# Fitting a nanobody to a patch of mixed chemistry

How can one protein surface cover greasy side chains while also satisfying the charges beside them? The chosen site on an MJ0042 family finger-like domain-containing protein from Microbacteriaceae posed this problem, with leucine, proline and alanine lying among acidic residues and an arginine. Burying nonpolar surface generally pays, whereas burying a charge without a partner is costly.

Target sequence: MSSHPFPHLADGVTSTVENVDGNALAGPLSALFAADLTTALVTCRHCGDEAPLATAVVERDDSSDIVICRGCTHTLFTLHHSPAGLRLDLAGLAALAAPPDS

Starting nanobody: QVKLEESGGGLVQAGGSLRLSCAASGSTSLIFLMGWFRQAPGKEREFVADINLGKDKIYYADSVKGRFTIYRDNYKNTVYLQMNSLKPEDTAVYYCNAIDRRTYQHYWGQGTQVTVSS

This is the structural model for those sequences.
Amino acid sequence: MSSHPFPHLADGVTSTVENVDGNALAGPLSALFAADLTTALVTCRHCGDEAPLATAVVERDDSSDIVICRGCTHTLFTLHHSPAGLRLDLAGLAALAAPPDS
Amino acid sequence: QVKLEESGGGLVQAGGSLRLSCAASGSTSLIFLMGWFRQAPGKEREFVADINLGKDKIYYADSVKGRFTIYRDNYKNTVYLQMNSLKPEDTAVYYCNAIDRRTYQHYWGQGTQVTVSS
């Protein structure tokens, strides 16, 4: 069985991992939530930064989005994609607050 | 209600500079976070920089650190983005964003085009 033919994966993950921000989470999160959560304010448990999810740093590969606090680099949460479905692992969120839409 | 108006966009050669302005008007006393996002054609909107007005805390996207500077005018409800060492990949519509402290309501400007030619 040949290995998975990802570009430049022999030495690590750098060629298939991309860095985006939390705006890129709109599509994936729509599978779990009806509202667009990229405008929601997240509060980091470690440093207390309060900002829209859209401002978070996201490390994305084929199977996951690791959502990282922009201020202190601790993980806020991880979104996993697998054949078994979609999984959200919470880690460093203190709060998630959606704006009122009337 | 808060209205945001961006200005200062334009065409510039790579290596050049532009300064964007965002003027806020209306019921601005509860705005706590102001900043900039950008969207290039065919790409998702991305964060650029913002400033927490109460704490004077500033954040930049990694792609602009060291080249862009966000600051505010203490006499006006205006935030600026000084963009130096511009690259073609900085080409986008730049949007001002402001957030109300109490309601977390987002306000958005209409956008200003920045085009960086090589």

All structures and binding outcomes here were computed, and none was measured. Numbering runs sequentially along each chain, not by an antibody scheme, and every substitution was in the binder.

In the starting model, the binder's framework met target Asp21, Asn23, Ala24, Ala54 and Thr55. Its CDR1 and CDR3 loops covered target Leu41 and Pro52, while CDR2 reached target Asp49 and Arg70. This design was the first running best.

## 1. Variant F32I/L33F/G54D/H106P

Making F32I/L33F/G54D/H106P sent predicted binding sharply down. Binder Phe32 had rested on target Leu41, Leu33 on target Ala51 and Pro52, and His106 had hydrogen-bonded to the backbone of target Thr39; Gly54 had no stable partner. Proline cannot reproduce that hydrogen bond, but without a reliable model of the new complex, the cause remained open.

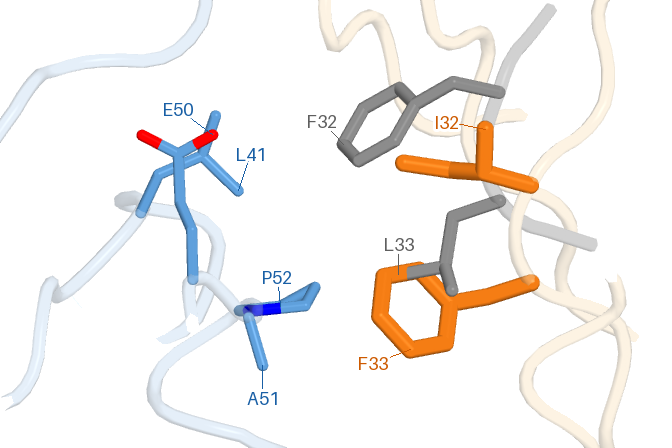
L33F and F32I near target Leu41, Ala51 and Pro52, with old side chains gray, new ones orange and target residues blue. Dashes in these pictures mark polar contacts in a single prediction; only those that persist from model to model count as bonds in the text.

## 2. Variant F32I/L33G/D50G/Y59N

In the computational screen, F32I/L33G/D50G/Y59N was predicted to weaken binding greatly. The glycines removed binder Leu33's nonpolar cover and binder Asp50's salt bridge to target Arg70. Binder Tyr59, which had lain against target Asp49, Arg70 and Gly71, also shrank. The combined losses may explain why no convincing complex emerged.

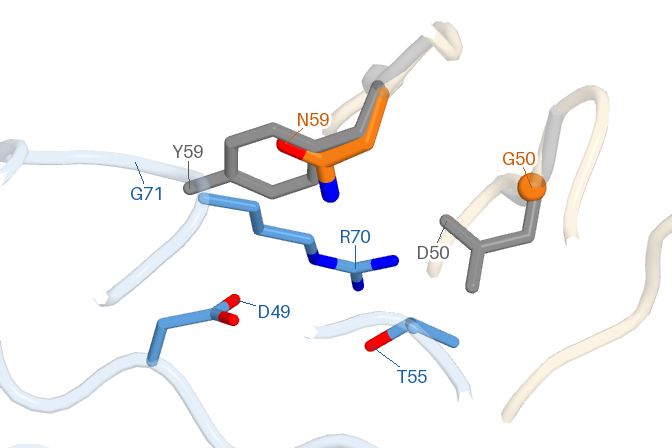
Y59N and D50G, overlaid on the earlier pose, near target Asp49, Arg70 and Gly71.

## 3. Variant D50E/Y59H/I99V/Y104H

Given D50E/Y59H/I99V/Y104H, predicted binding dropped steeply. Binder Ile99 had touched target Leu41 and Pro52, and binder Tyr104 target Leu41 and Ala97. Each substitution looked mild, yet together they altered side-chain reach in both CDR2 and CDR3, and the binder could not be placed reliably.

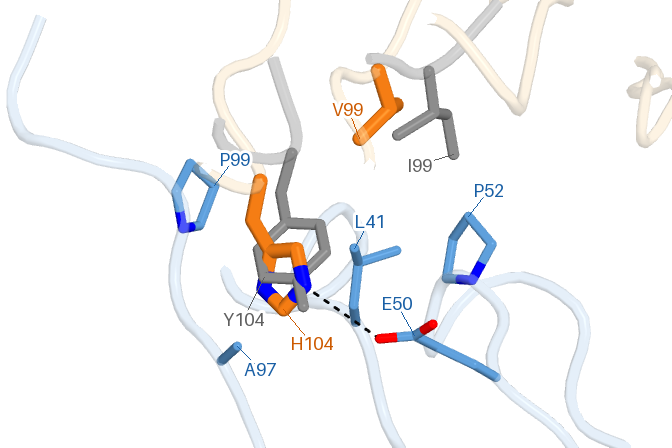
Y104H and I99V near target Leu41, Pro52 and Ala97.

## 4. Variant Y59R/Y104D

Carrying Y59R/Y104D, the binder was expected to attach far less firmly. No trustworthy pose was found. On the earlier geometry, binder Arg59 would bring positive charge near target Arg70, and binder Asp104 a carboxylate near nonpolar target Leu41. Either could have been costly.

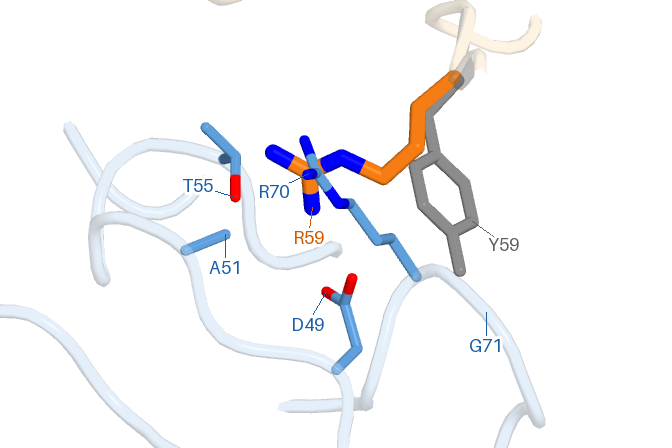
Y59R, overlaid on the earlier pose, near target Asp49, Arg70 and Gly71.

## 5. Variant Y59S/T103A/Y104E/Q105K

With Y59S/T103A/Y104E/Q105K, the binder fell far short of the running best in the predictions. Binder Thr103 and Gln105 had only grazed target Pro99 and Pro100, so suspicion fell more on losing both tyrosines and again placing an acid by target Leu41. The modelled complex was too uncertain to confirm this.

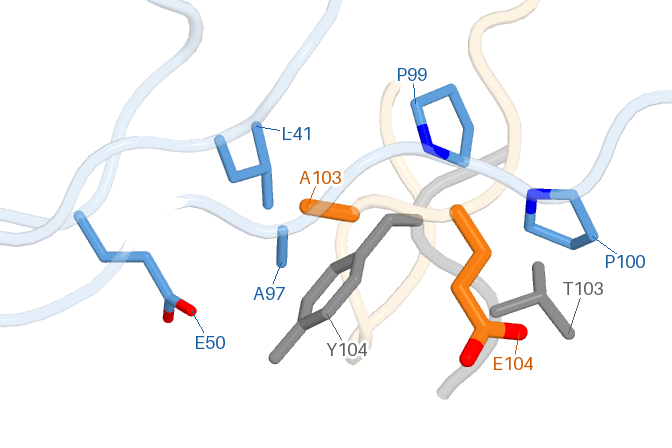
Y104E and T103A, overlaid on the earlier pose, near target Leu41, Ala97 and Pro99.

## 6. Variant L33Y/H106A

The computed verdict on L33Y/H106A was beneficial. Binder Tyr33 kept leucine's contacts with target Ala51 and Pro52, and aromatic rings often sit well against proline. Binder Ala106 gave up histidine's hydrogen bond and merely brushed target Thr39, but binder Trp108 now lay on that threonine and binder Arg45 hydrogen-bonded to target Thr38. The smaller residue may have let the framework settle. Both substitutions entered the running best.

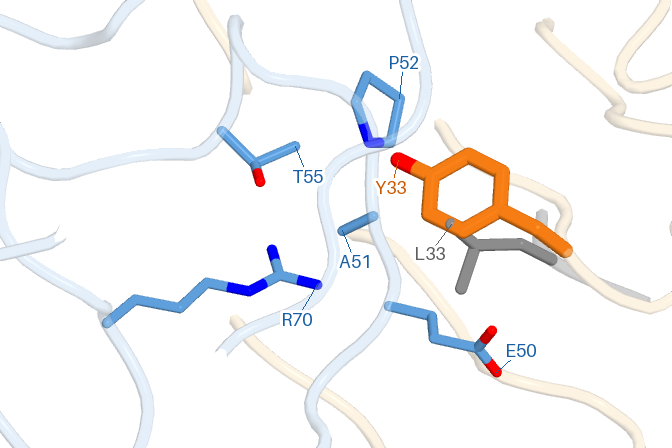
L33Y near target Ala51 and Pro52.

## 7. Variant F32M/Y33M/Y59F/I99L

Introducing F32M/Y33M/Y59F/I99L lowered predicted binding severely, leaving no dependable pose. Flexible methionines replaced the binder rings that had covered target Leu41, Glu50, Ala51 and Pro52, while position 59 lost its hydroxyl and position 99 changed its branching. Keeping side chains hydrophobic was apparently not enough.

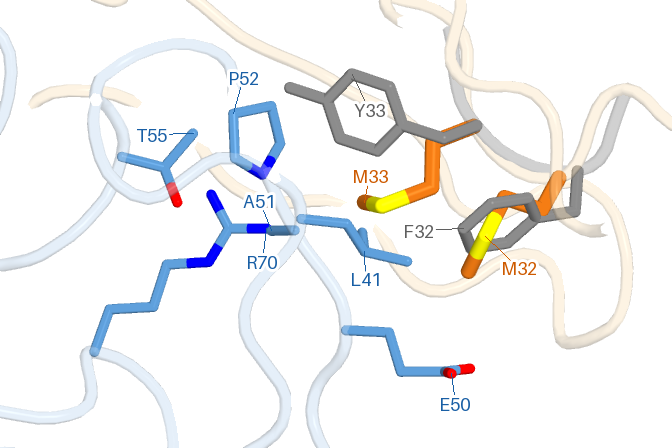
Y33M and F32M, overlaid on the earlier pose, near target Leu41, Ala51 and Pro52.

## 8. Variant N97I/Y104S

N97I/Y104S was predicted to leave binding essentially unchanged and was not kept. Like the asparagine before it, binder Ile97 only skimmed target Pro52. Binder Ser104 retained target Leu41 but lost target Ala97, while binder Gln105 gained target Pro100. The ring at 104 was therefore dispensable in this setting.

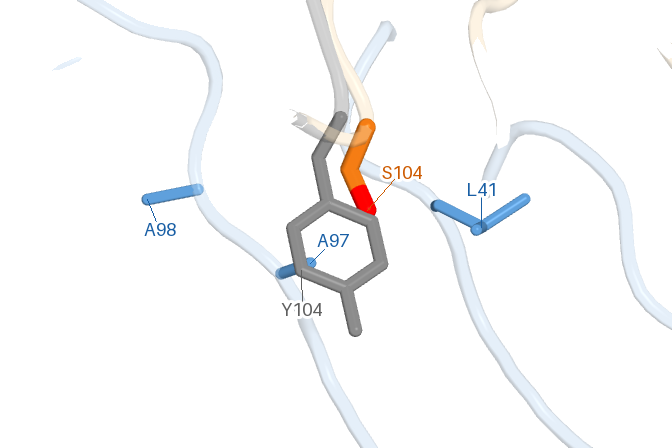
Y104S near target Leu41, Ala97 and Ala98.

## 9. Variant N52F/N97H

Predicted binding stayed level with N52F/N97H, so the running best stood. Both original asparagines had been marginal contacts. Binder Phe52 now lay against target Glu50 and Ala51, and binder His97 against target Thr39. However, binder Tyr33 lost target Ala51, so gains and losses may have cancelled.

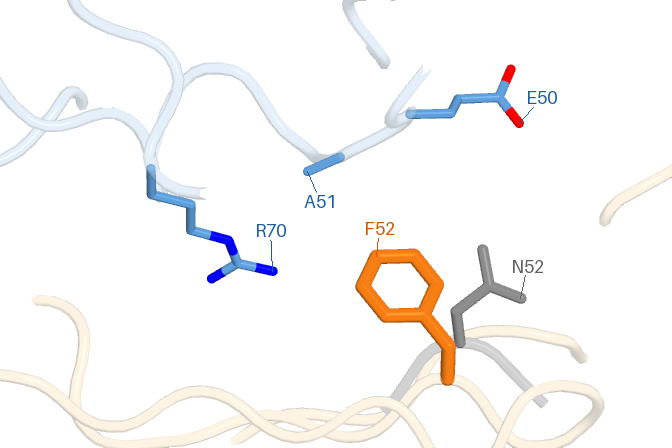
N52F near target Glu50, Ala51 and Arg70.

## 10. Variant F32Y/Y33W/D50S/Y59F

Bearing F32Y/Y33W/D50S/Y59F, the binder was modelled as holding much less firmly, with no credible placement. Tryptophan at binder position 33 may have crowded target Ala51 and Pro52, and binder Ser50 could not form the salt bridge to target Arg70. Neither effect could be separated from the hydroxyl changes at 32 and 59.

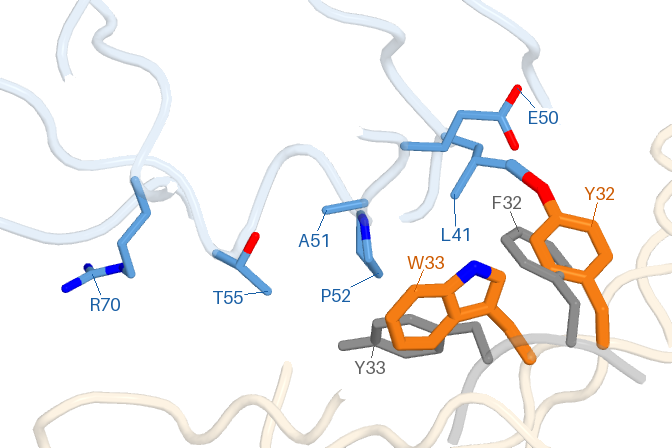
Y33W and F32Y near target Leu41, Ala51 and Pro52.

## 11. Variant F32L/N52I

The F32L/N52I binder was predicted to perform like the running best and was set aside. Binder Leu32 kept target Leu41 but lost Glu50, and binder Ile52 made only glancing contacts. Even a new hydrogen bond from binder Tyr59 to target Asp49 brought no net gain.

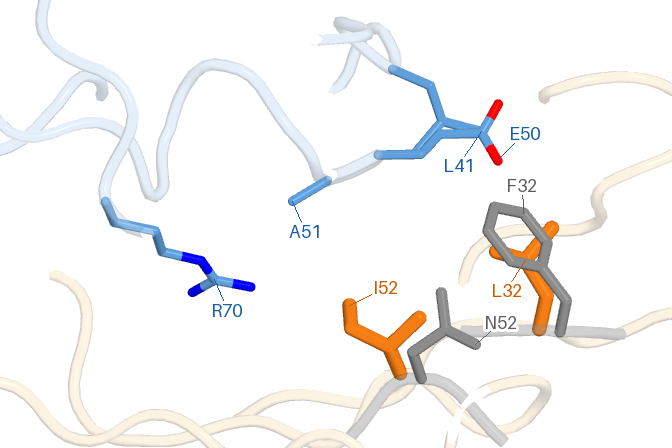
F32L and N52I near target Leu41, Glu50 and Ala51.

## 12. Variant L30S/N97L

L30S/N97L was judged beneficial for predicted binding. Binder position 30 had no lasting target contact before or after. Binder Leu97, however, bridged target Thr39 and Pro52, where asparagine had hardly reached the proline. Binder Ala106 also settled onto target Thr39, and Tyr104 onto target Ala98. Leucine's shape probably suited this gap better than isoleucine's had, although Ser30 may have contributed indirectly. The pair joined the running best.

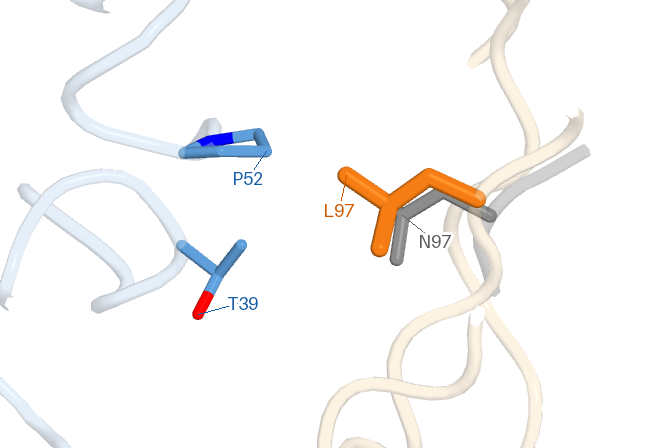
N97L near target Thr39 and Pro52.

## 13. Variant L97P/A106V

Making L97P/A106V brought predicted binding down heavily. Binder Val106 still touched target Thr39, as alanine had, but binder Pro97 lost leucine's contacts with target Thr39 and Pro52. Since asparagine had been tolerated with little contact, proline may also have disturbed the backbone at the base of CDR3.

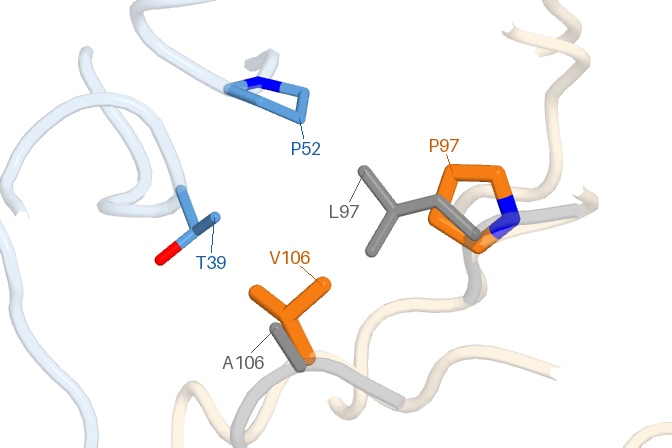
L97P and A106V near target Thr39 and Pro52.

## 14. Variant F32Y/K57R/Y59Q/Q105M

The screen predicted that F32Y/K57R/Y59Q/Q105M would strengthen binding. Binder Lys57 had had no regular partner, whereas Arg57 formed a salt bridge with target Asp49 and a hydrogen bond to the backbone of target Glu50. Arginine's broad guanidinium group suits such double duty. Binder Gln59 kept target Arg70 but lost Gly71, and binder Met105 stayed on target Pro99.

Meanwhile, binder Tyr32 left the interface and binder Asp50 lost its salt bridge, so neither earlier contact was indispensable. Arg57 was a plausible source of the gain, though it was not tested alone. All four substitutions were carried forward.

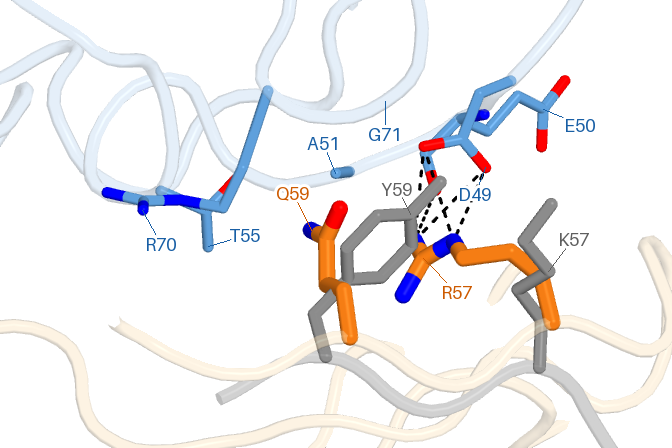
Y59Q and K57R near target Asp49, Glu50 and Arg70.

## 15. Variant R57K/I99V/Y104G/A106P

Given R57K/I99V/Y104G/A106P, computed binding plunged and the pose became unreliable. Besides removing binder Arg57, the variant trimmed the side chains covering target Leu41, Pro52, Ala97 and Ala98, and put proline next to target Thr39. Both the polar and nonpolar regions may have suffered.

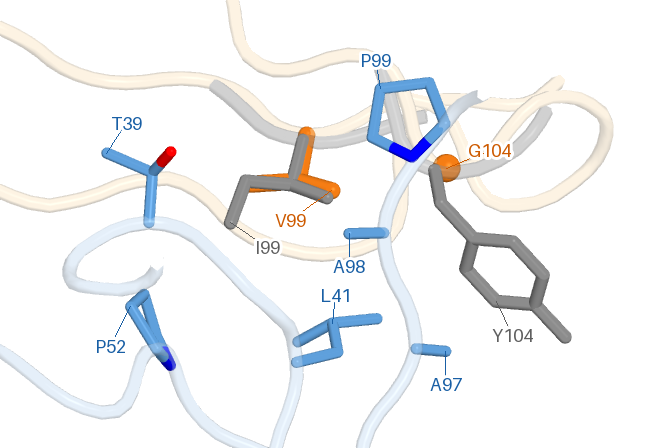
Y104G and I99V, overlaid on the earlier pose, near target Leu41, Pro52 and Ala97.

## 16. Variant N52Y/R57K

Carrying N52Y/R57K, the binder was expected to attach much more weakly, and no secure pose resulted. By now, binder Asn52 and Arg57 both hydrogen-bonded to the backbone of target Glu50. Phenylalanine had been tolerated at 52 before this arrangement formed, suggesting that the position's needs had changed with its neighbours.

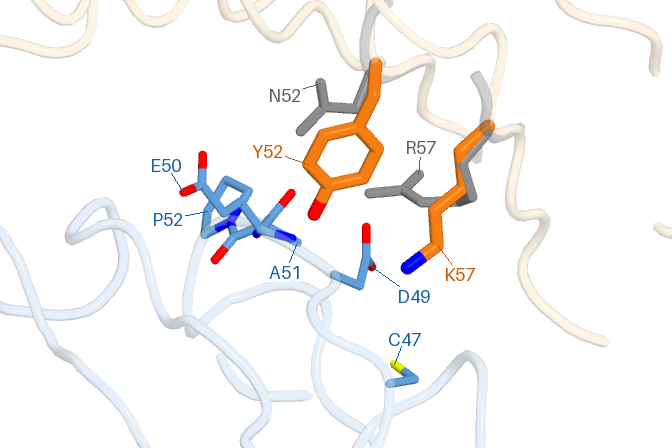
N52Y and R57K, overlaid on the earlier pose, near target Asp49 and Glu50.

## 17. Variant Y33M/L97R/R101N/Y104L

With Y33M/L97R/R101N/Y104L, the binder was predicted to trail the running best by a wide margin. Both tyrosines lost their rings, binder Arg97 brought charge to leucine's place by target Thr39 and Pro52, and binder Asn101 could not keep arginine's salt bridge with target Glu50. No reliable complex was available to apportion the damage.

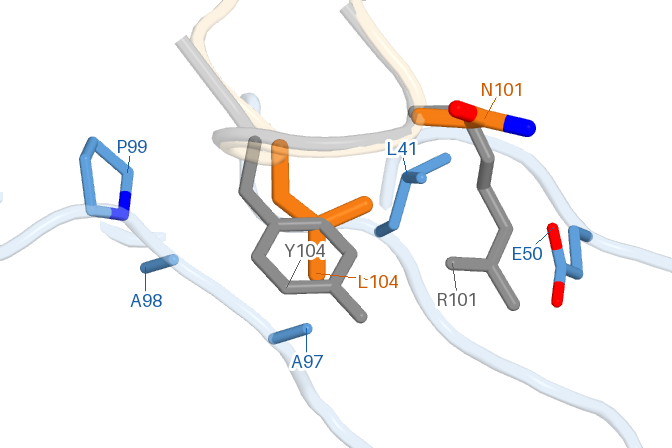
Y104L and R101N, overlaid on the earlier pose, near target Leu41, Glu50 and Ala97.

## 18. Variant N52G/Y104N

The computed verdict on N52G/Y104N was strongly detrimental, and the binder's position was uncertain. Glycine removed the Asn52 side chain beside target Glu50, while binder Asn104 offered less cover for target Leu41, Ala97 and Ala98. Because serine had earlier been tolerated at 104, the lost ring was not necessarily the cause.

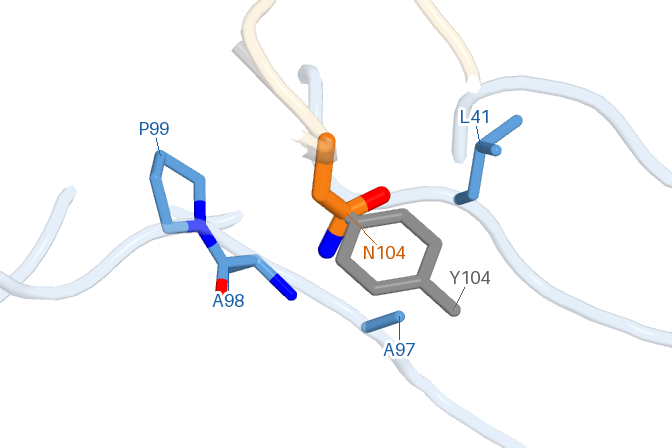
Y104N, overlaid on the earlier pose, near target Leu41, Ala97 and Ala98.

## 19. Variant Y33F/R57K

Introducing Y33F/R57K lowered predicted binding. Binder Phe33 kept target Pro52 but exchanged Ala51 for Thr55. Binder Lys57 preserved the salt bridge to target Asp49 yet lost the backbone hydrogen bond to target Glu50, and binder Lys55 and Arg101 no longer rested against that glutamate. Charge alone seemed an incomplete replacement for arginine, though the missing tyrosine hydroxyl may also have mattered.

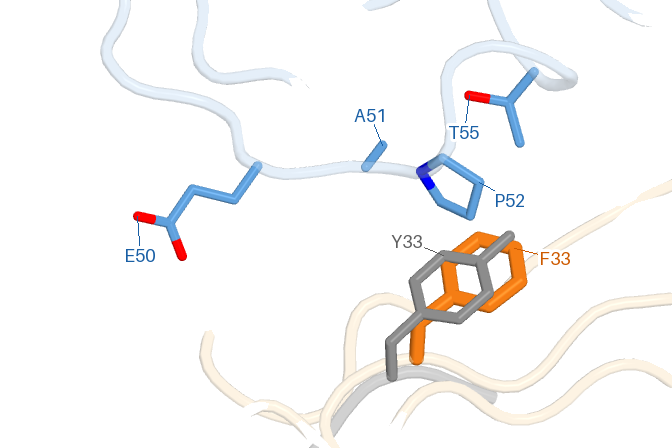
Y33F near target Ala51, Pro52 and Thr55.

## What the predictions favor

Variant 14 was the best overall, combining L30S/F32Y/L33Y/K57R/Y59Q/N97L/Q105M/H106A. Its interface was modelled with confidence, and its predicted binding far exceeded that of the starting design.

Final nanobody: QVKLEESGGGLVQAGGSLRLSCAASGSTSSIYYMGWFRQAPGKEREFVADINLGKDRIQYADSVKGRFTIYRDNYKNTVYLQMNSLKPEDTAVYYCLAIDRRTYMAYWGQGTQVTVSS

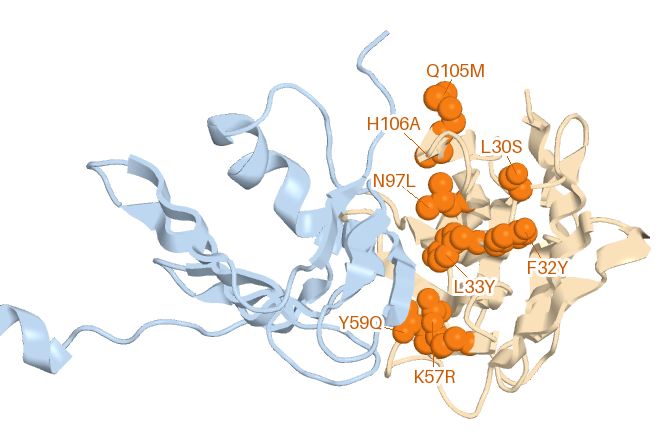
The final complex, with the target pale blue, the binder pale orange and side chains differing from the start as orange spheres.

Over target Thr39, Leu41, Ala51 and Pro52, the predictions favored closely fitted, uncharged side chains: binder Tyr33, Leu97 and Ile99, with a small Ala106 beside Trp108. Binder Tyr104 and Met105 extended this cover to target Ala97, Ala98 and Pro99.

Along target Gly48, Asp49 and Glu50, they favored positive charge combined with hydrogen bonds to the backbone, supplied by binder Arg57, Lys55, Arg101 and the neutral Asn52. Binder Gln59 lay on target Arg70. Framework Phe37, Arg45 and Phe47 covered the region around target Asp21, Asn23 and Thr55, but were never varied.

The predictions argued against proline at binder positions 97 and 106, charge at 97 or 104, and replacing Asn52 or Arg57 once they had engaged target Glu50. These warnings all came from combined substitutions, so they remain inferences. Overall, the models favored snug nonpolar cover around target Pro52 and well-placed hydrogen-bond donors along the acidic strand beside it.